# Shaping a minibinder against a NifU N-terminal domain

A phenylalanine projects from a helix near the start of the target, beside a methionine, a leucine and proline-containing loops. The target is the NIF system FeS cluster assembly NifU N-terminal domain-containing protein from Salinisphaera sp. Q1T1-3. Every structure and binding effect described here was computed, and none was measured.

Target sequence: MTGRSPVMAHFLAPAHARCDVDSDQWHADAVIETPGADARGRLFLRVDDQGRLTAAFAAYGPPVVIAVLDGLCARVSGQTVASAQSLMPNDIEQAFCLSATQRYAAVMAIDVLAKALSNLGR

Starting binder, 64 residues: DFKEELQKELEEVKEEDPEKALELLREVYENLKKFGPEKYSAENKEILKEVEKEIKELEKALSQ

Computed backbone of the complex, before any changes:
Amino acid sequence: MTGRSPVMAHFLAPAHARCDVDSDQWHADAVIETPGADARGRLFLRVDDQGRLTAAFAAYGPPVVIAVLDGLCARVSGQTVASAQSLMPNDIEQAFCLSATQRYAAVMAIDVLAKALSNLGR
Amino acid sequence: DFKEELQKELEEVKEEDPEKALELLREVYENLKKFGPEKYSAENKEILKEVEKEIKELEKALSQ
Repeated sequence: MTGRSPVMAHFLAPAHARCDVDSDQWHADAVIETPGADARGRLFLRVDDQGRLTAAFAAYGPPVVIAVLDGLCARVSGQTVASAQSLMPNDIEQAFCLSATQRYAAVMAIDVLAKALSNLGR
Repeated sequence: DFKEELQKELEEVKEEDPEKALELLREVYENLKKFGPEKYSAENKEILKEVEKEIKELEKALSQ
């Protein structure tokens, strides 16, 4: 039996993708676009009364971008803001076994997360 | 590489159950169309082309 890579698994069944992105429930969002990779991602965050995050995304791009954003949302959901702020691109690279040519997706994901987190207090 | 991994899985599935291989290809096709319209991803265009080719070949084989 062949196990699927994290990229394949997340791309085929993205649990945190949203088609209806204009929910009033979100407390913050951010957009990032990577012209060299022809990708655009939007990350949505809300925080509950216990300080825990819920995350979702809407994106267009290669399978690795979709997969990394879905995995980021899964990893951030249930975390505090402080814990989410500690995530680094290398954490994403290792979790998805990204190649050098795929590393940009991890950088994109962490950059959009940082931007969305900075928008939460406002 | 997503494309290489997809091709490897398709080769394995086609040997055991060509109808399941067709289901997988159609699922990949739908997700590529949903997340990778032509404007945003040259990589998705390339994968879509291969997926469409594989779908056509399997449909022909299964109709015989």

The binder's three helices and one connecting loop faced the site around target Phe11. Each variant was built on the working design, the best one up to that point, and compared with it. Mutations always refer to the binder.

## 1. F2N and F35W

Binder Phe2, in helix 1, lay against target Met8, Phe11 and Pro63. Binder Phe35, in helix 2, rested on target Pro14, Ala17 and Ile66 and formed a backbone-to-backbone hydrogen bond with Gly61.

Introducing F2N and F35W sharply lowered the predicted affinity. The variant could not be placed reliably on the target and was dropped. Asparagine may have been too polar for one patch, or tryptophan too large for the other.

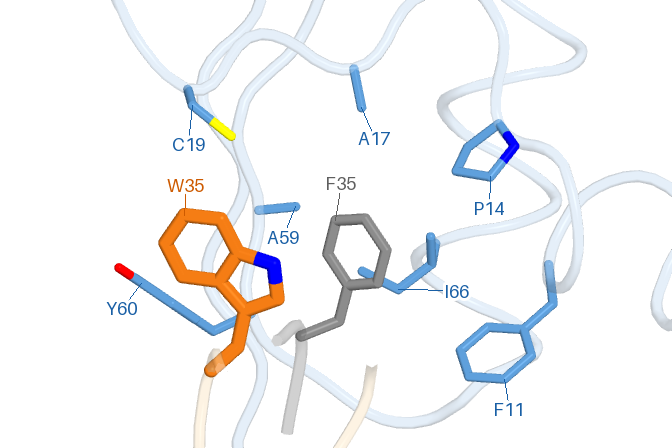
F35W overlaid on the earlier pose, with the old side chain gray, the new one orange, and target residues including Phe11, Pro14, Ala17 and Ile66 blue. Each close-up shows one of several predicted models, with close polar atoms joined by dashes; a bond that most other predictions lack is treated as absent in the text.

## 2. E9S and N44R

Binder Glu9, in helix 1, formed a salt bridge with target Arg4. Binder Asn44, in helix 3, hydrogen-bonded to the backbone of target Gly61.

With E9S and N44R in place, the working design remained by far the better predicted binder. No dependable pose emerged. Serine could not supply the negative charge, and arginine may have been too long for a close backbone contact, but the two effects could not be separated.

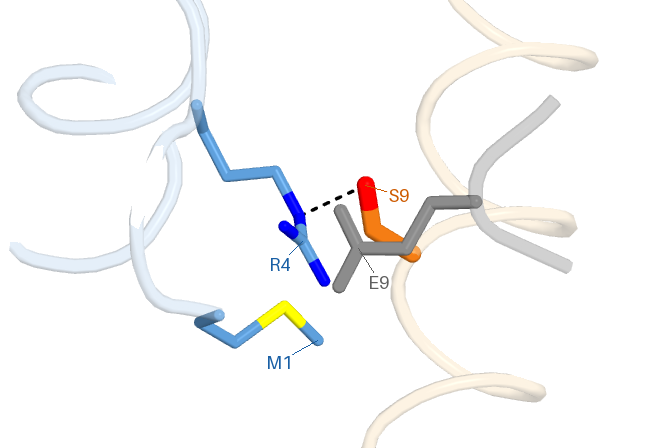
E9S beside target Met1 and Arg4.

## 3. F35L

This mutation replaced only binder Phe35, whose ring sat against target Pro14, Ala17 and Ile66.

F35L was predicted to be highly detrimental to binding, and it was set aside. The position of the binder became uncertain. Since leucine is also hydrophobic, the result suggested that this patch needed the reach and flat face of the ring as well.

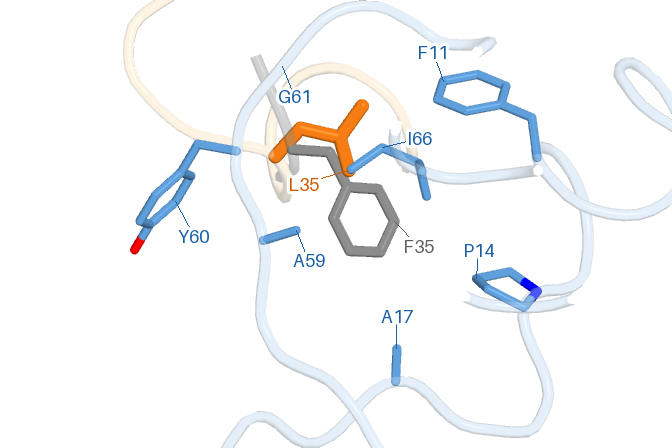
F35L overlaid on the earlier pose, near target Phe11, Pro14, Ala17, Gly61 and Ile66.

## 4. F2Q and E43D

Binder Phe2 covered target Met8, Phe11 and Pro63, while binder Glu43, in helix 3, only grazed target Pro62 and Pro63.

Relative to the working design, F2Q and E43D made the modelled interaction much weaker. The variant had no trustworthy pose and was discarded. A polar amide on a nonpolar patch was the likelier cause, although neither this variant nor variant 1 changed Phe2 alone.

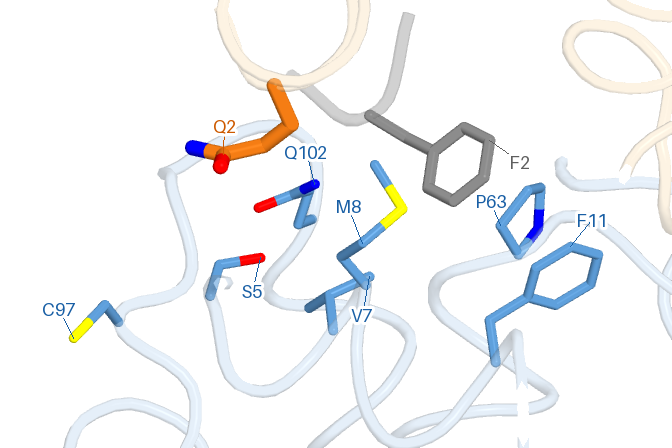
F2Q overlaid on the earlier pose, near target Val7, Met8, Phe11 and Pro63.

## 5. E5T

Binder Glu5, in helix 1, hydrogen-bonded to the side chain and backbone of target Ser5 and leaned on Ser5 and Met8.

The E5T variant was predicted to bind more tightly, and it became the working design. Thr5 kept only the Met8 contact, but binder Phe2 now reached target Val7 and binder Leu32 reached target Pro63. The shorter side chain may have let the nonpolar surfaces settle together, outweighing the loss of hydrogen bonds that water could also satisfy.

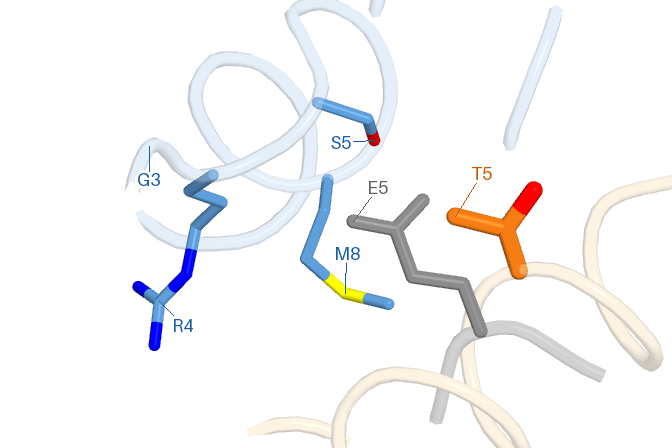
E5T beside target Gly3, Arg4, Ser5 and Met8.

## 6. V28I

Binder Val28, in helix 2, sat against target Leu12.

Introducing V28I lowered the predicted affinity, so valine stayed. Ile28 contacted target Met8 instead, and binder Leu24 took over at Leu12. Binder Glu9 also gained contact with target Met8 and a hydrogen bond to the Ser5 backbone. These gains did not explain the decline, though the extra carbon may have nudged the helices out of a better fit.

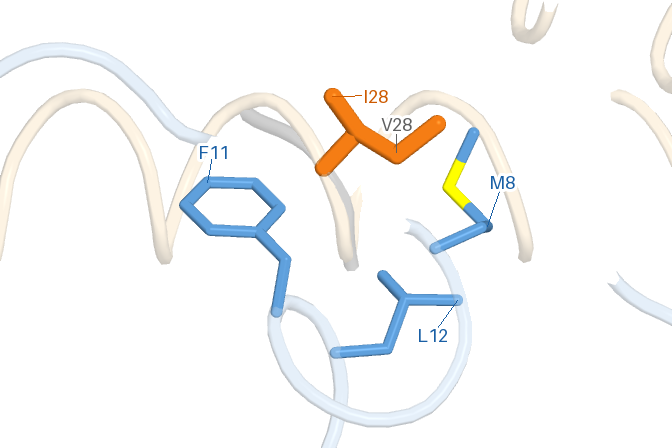
V28I beside target Met8, Phe11 and Leu12.

## 7. Y40R

Binder Tyr40, in the loop between helices 2 and 3, rested on Tyr60 in a target strand.

With Y40R, the variant roughly matched the working design in predicted binding and was not adopted. Arg40 hydrogen-bonded to target Tyr60 in place of the ring contact. Either the two interactions were of similar value, or neither contributed much.

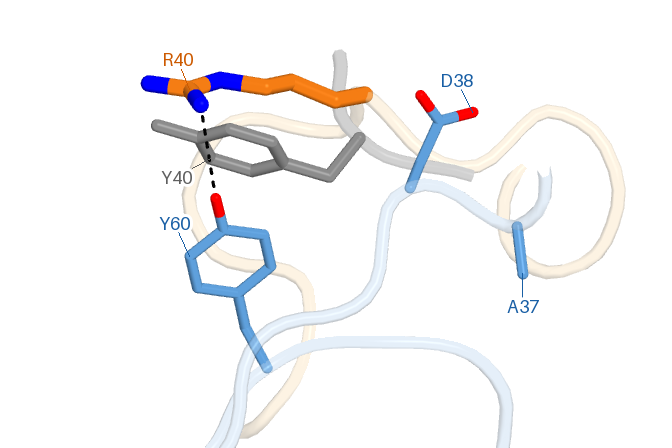
Y40R beside target Ala37, Asp38 and Tyr60.

## 8. N31Q and P37G

Binder Asn31, in helix 2, hydrogen-bonded to the backbones of target Phe11 and Leu12 and lay against Phe11. Binder Pro37, in the loop, by now only brushed target Tyr60.

Together, N31Q and P37G were predicted to benefit binding, and both entered the working design. Gln31 kept the hydrogen bond to Phe11, lost the one to Leu12, and nestled against both residues. Gly37 made no lasting target contact. The additional methylene of glutamine may have improved packing, or glycine may have relaxed the loop; neither mutation was tested alone.

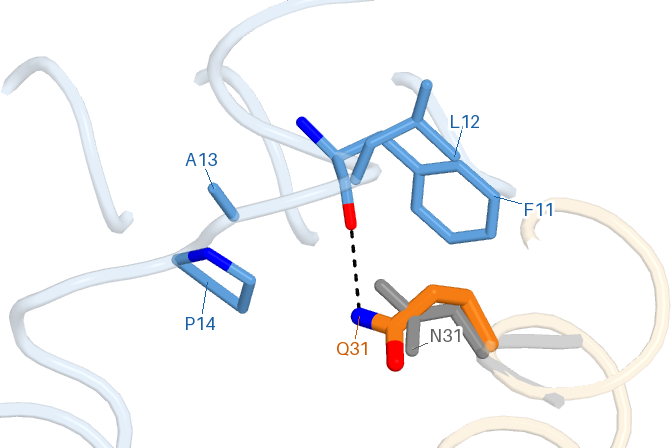
N31Q beside target Phe11, Leu12, Ala13 and Pro14.

## 9. E27K

Binder Glu27, in helix 2, made only glancing contact with target Leu12.

E27K made the modelled interaction neither appreciably stronger nor weaker, and glutamate was retained. Lys27 lay against target Leu12, presumably through its hydrocarbon stem. The tolerance of a charge reversal suggested a peripheral position where added contact was worth little.

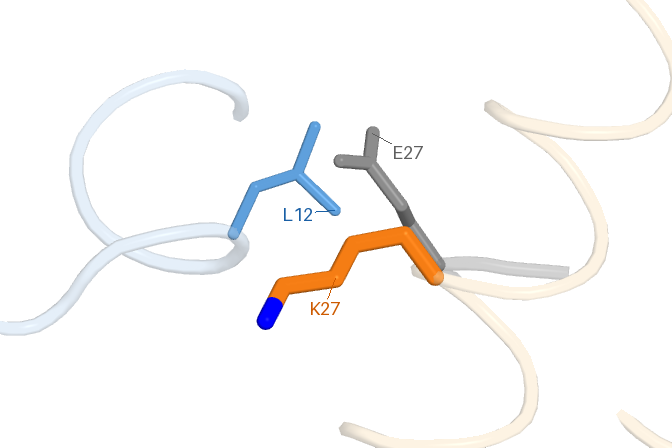
E27K beside target Leu12.

## 10. F35L

F35L was tried again, now alongside Thr5, Gln31 and Gly37. Binder Phe35 still contacted target Pro14, Ala17 and Ile66, with its backbone bonded to Gly61.

The variant was predicted to bind less tightly than the working design and was not kept. The penalty was smaller than in variant 3, and this time the contacts could be read. Leu35 touched target Phe11 and Ile66 but lost Pro14, Ala17 and the Gly61 hydrogen bond. Leucine apparently filled only part of the space, and the earlier gains may have cushioned the loss.

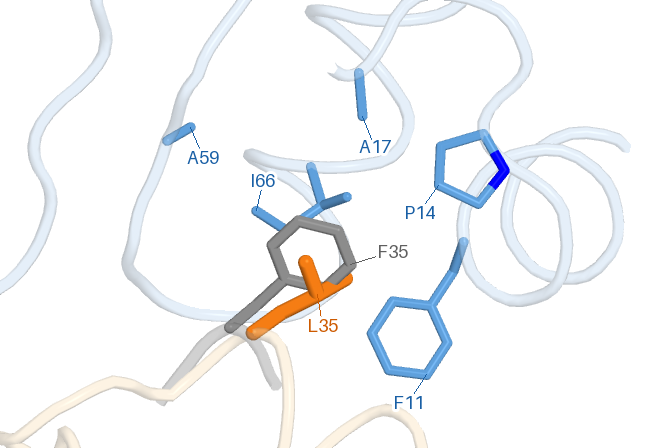
F35L beside target Phe11, Pro14, Ala17, Ala59 and Ile66.

## 11. E9S and E12K

Both positions lay in helix 1, where binder Glu9 paired with target Arg4 and binder Glu12 lay against target Met1.

Introducing E9S and E12K reduced the predicted affinity, and both glutamates stayed. The salt bridge disappeared, Ser9 merely skimmed target Met8, and Lys12 scarcely reached target Thr2. Removing two negative charges and adding a positive one near target Arg4 was plausibly unfavorable. The decline was milder than in variant 2, which had a different background and second mutation.

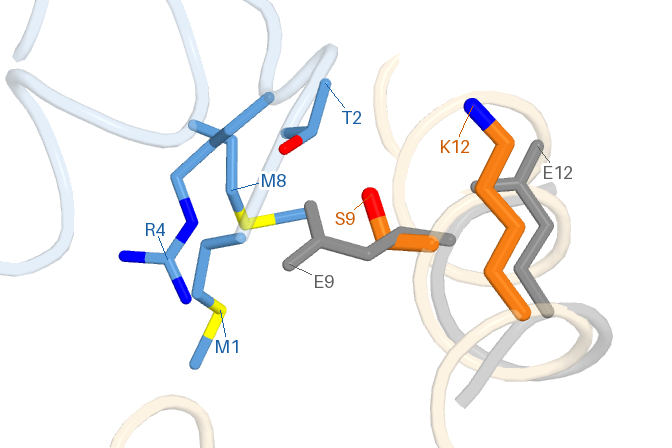
E9S and E12K beside target Met1, Thr2, Arg4 and Met8.

## 12. E9H and G36S

Binder Glu9 held the salt bridge to target Arg4, and binder Gly36, in the loop, lightly touched target Tyr60.

With E9H and G36S, predicted binding was about level with the working design, which was left unchanged. His9 lay against target Arg4, binder Glu27 formed a new salt bridge to that arginine, and Ser36 remained marginal. Glu9 thus appeared replaceable, perhaps because Arg4 still had close contact and an acidic partner.

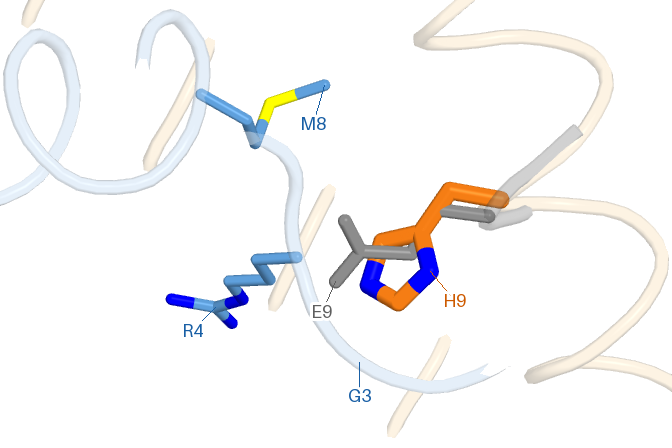
E9H beside target Gly3, Arg4 and Met8.

## 13. D1S and Y40P

Binder Asp1, at the N-terminus, grazed target Ser99 and Gln102. Binder Tyr40 no longer had a persistent target contact.

D1S and Y40P together were predicted to favor binding, and the pair was carried forward. Ser1 only brushed target Gln102, and Pro40 made no lasting contact, so the interface contacts did not account for the gain. Proline may have stiffened the loop, or serine may have suited the start of helix 1.

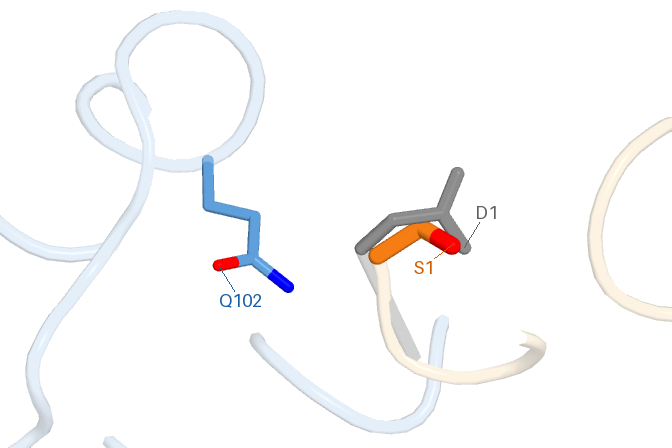
D1S beside target Gln102.

## 14. F35P

Binder Phe35 still joined its ring contacts on target Pro14, Ala17 and Ile66 to a backbone hydrogen bond with Gly61.

Relative to the working design, F35P made the modelled interaction far weaker, and it was rejected. Pro35 had no sustained contact with the target, and a new contact between binder Val28 and target Leu12 did not compensate. Proline lacks the reach of phenylalanine, as leucine did, and probably also distorted the end of helix 2.

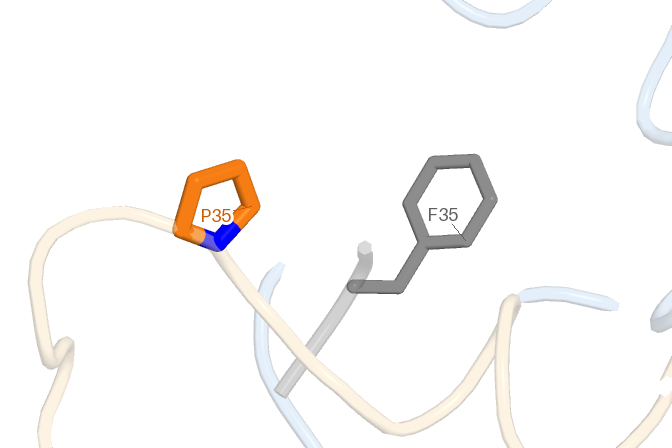
F35P, with the earlier binder overlaid on the new pose.

## 15. E27A and L32F

In helix 2, binder Glu27 skirted target Leu12, while binder Leu32 sat against target Phe11 and Pro63.

The E27A and L32F variant was predicted to bind far less tightly and was abandoned. Ala27 stayed marginal and Phe32 kept the same partners, but binder Phe2 lost target Val7 and binder Ile47 lost target Pro63. The larger ring may have wedged its neighbors away from the target. Because position 27 had tolerated lysine, L32F was the likelier cause, though it was not isolated.

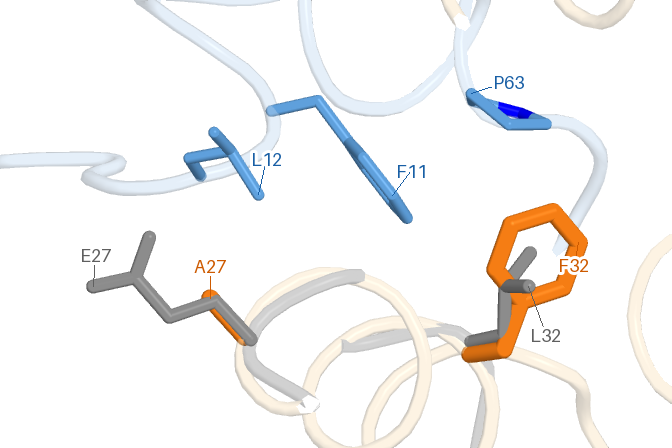
L32F and E27A beside target Phe11, Leu12 and Pro63.

## 16. F2L

Binder Phe2 spanned target Val7, Met8, Phe11 and Pro63.

Introducing F2L lowered the predicted affinity, so phenylalanine remained. Leu2 kept Met8, Phe11 and Pro63 but fell short of Val7, and binder Leu32 lost target Pro63. Leucine seemed to preserve the nonpolar character missing from the asparagine and glutamine variants without covering as much surface as the ring.

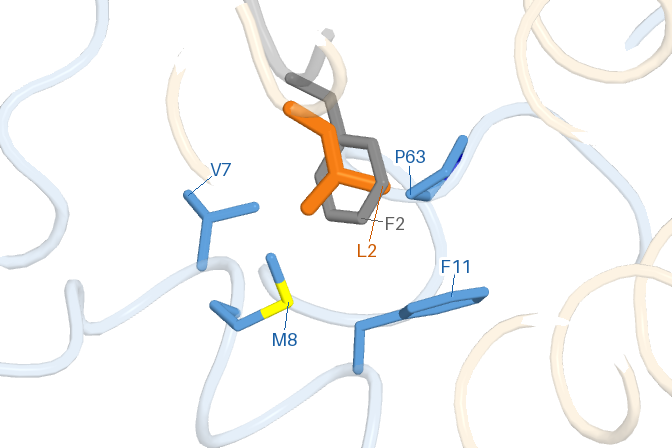
F2L beside target Val7, Met8, Phe11 and Pro63.

## The resulting design

The best design was variant 13, carrying D1S, E5T, N31Q, P37G and Y40P. It was predicted to bind far better than the starting binder, with a confidently modelled interface.

Final sequence: SFKETLQKELEEVKEEDPEKALELLREVYEQLKKFGGEKPSAENKEILKEVEKEIKELEKALSQ

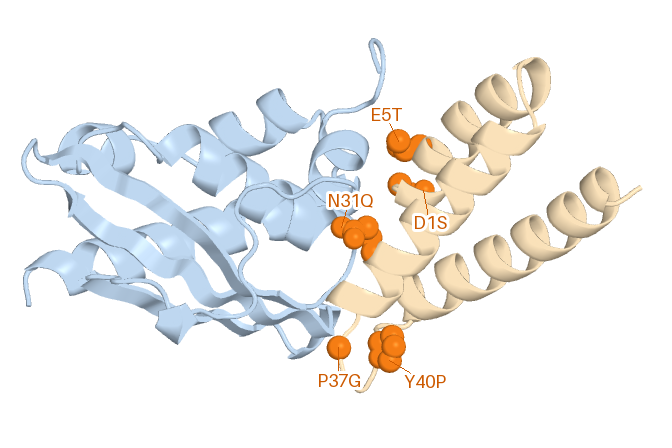
The whole final complex, with the target pale blue, the binder pale orange, and side chains that differ from the start shown as orange spheres.

## What this target wants from a binder

The predictions favored a close nonpolar fit built on two binder phenylalanines: Phe2 over target Val7, Met8, Phe11 and Pro63, and Phe35 against target Pro14, Ala17 and Ile66. Leucine was an inferior substitute for either. Aliphatic side chains completed the surface, with binder Leu32 on target Phe11 and Pro63, Ile47 on Pro63, and Leu6 and the short Thr5 on Met8.

The favored polar contacts ran mainly to the target backbone, from binder Gln31 to Phe11 and from binder Asn44 and the Phe35 backbone to Gly61. Target Arg4 appeared to prefer an acidic partner, usually binder Glu9. Binder positions 27 and 40 were more permissive, and the loop carried Gly37 and Pro40 without needing target contacts from either.

The predictions argued against replacing Phe35, shrinking Phe2 and enlarging Val28. With less certainty, because they came in pairs with other mutations, they also disfavored polar side chains at binder position 2, a ring at 32, arginine at 44, and loss of acidic charge near target Arg4.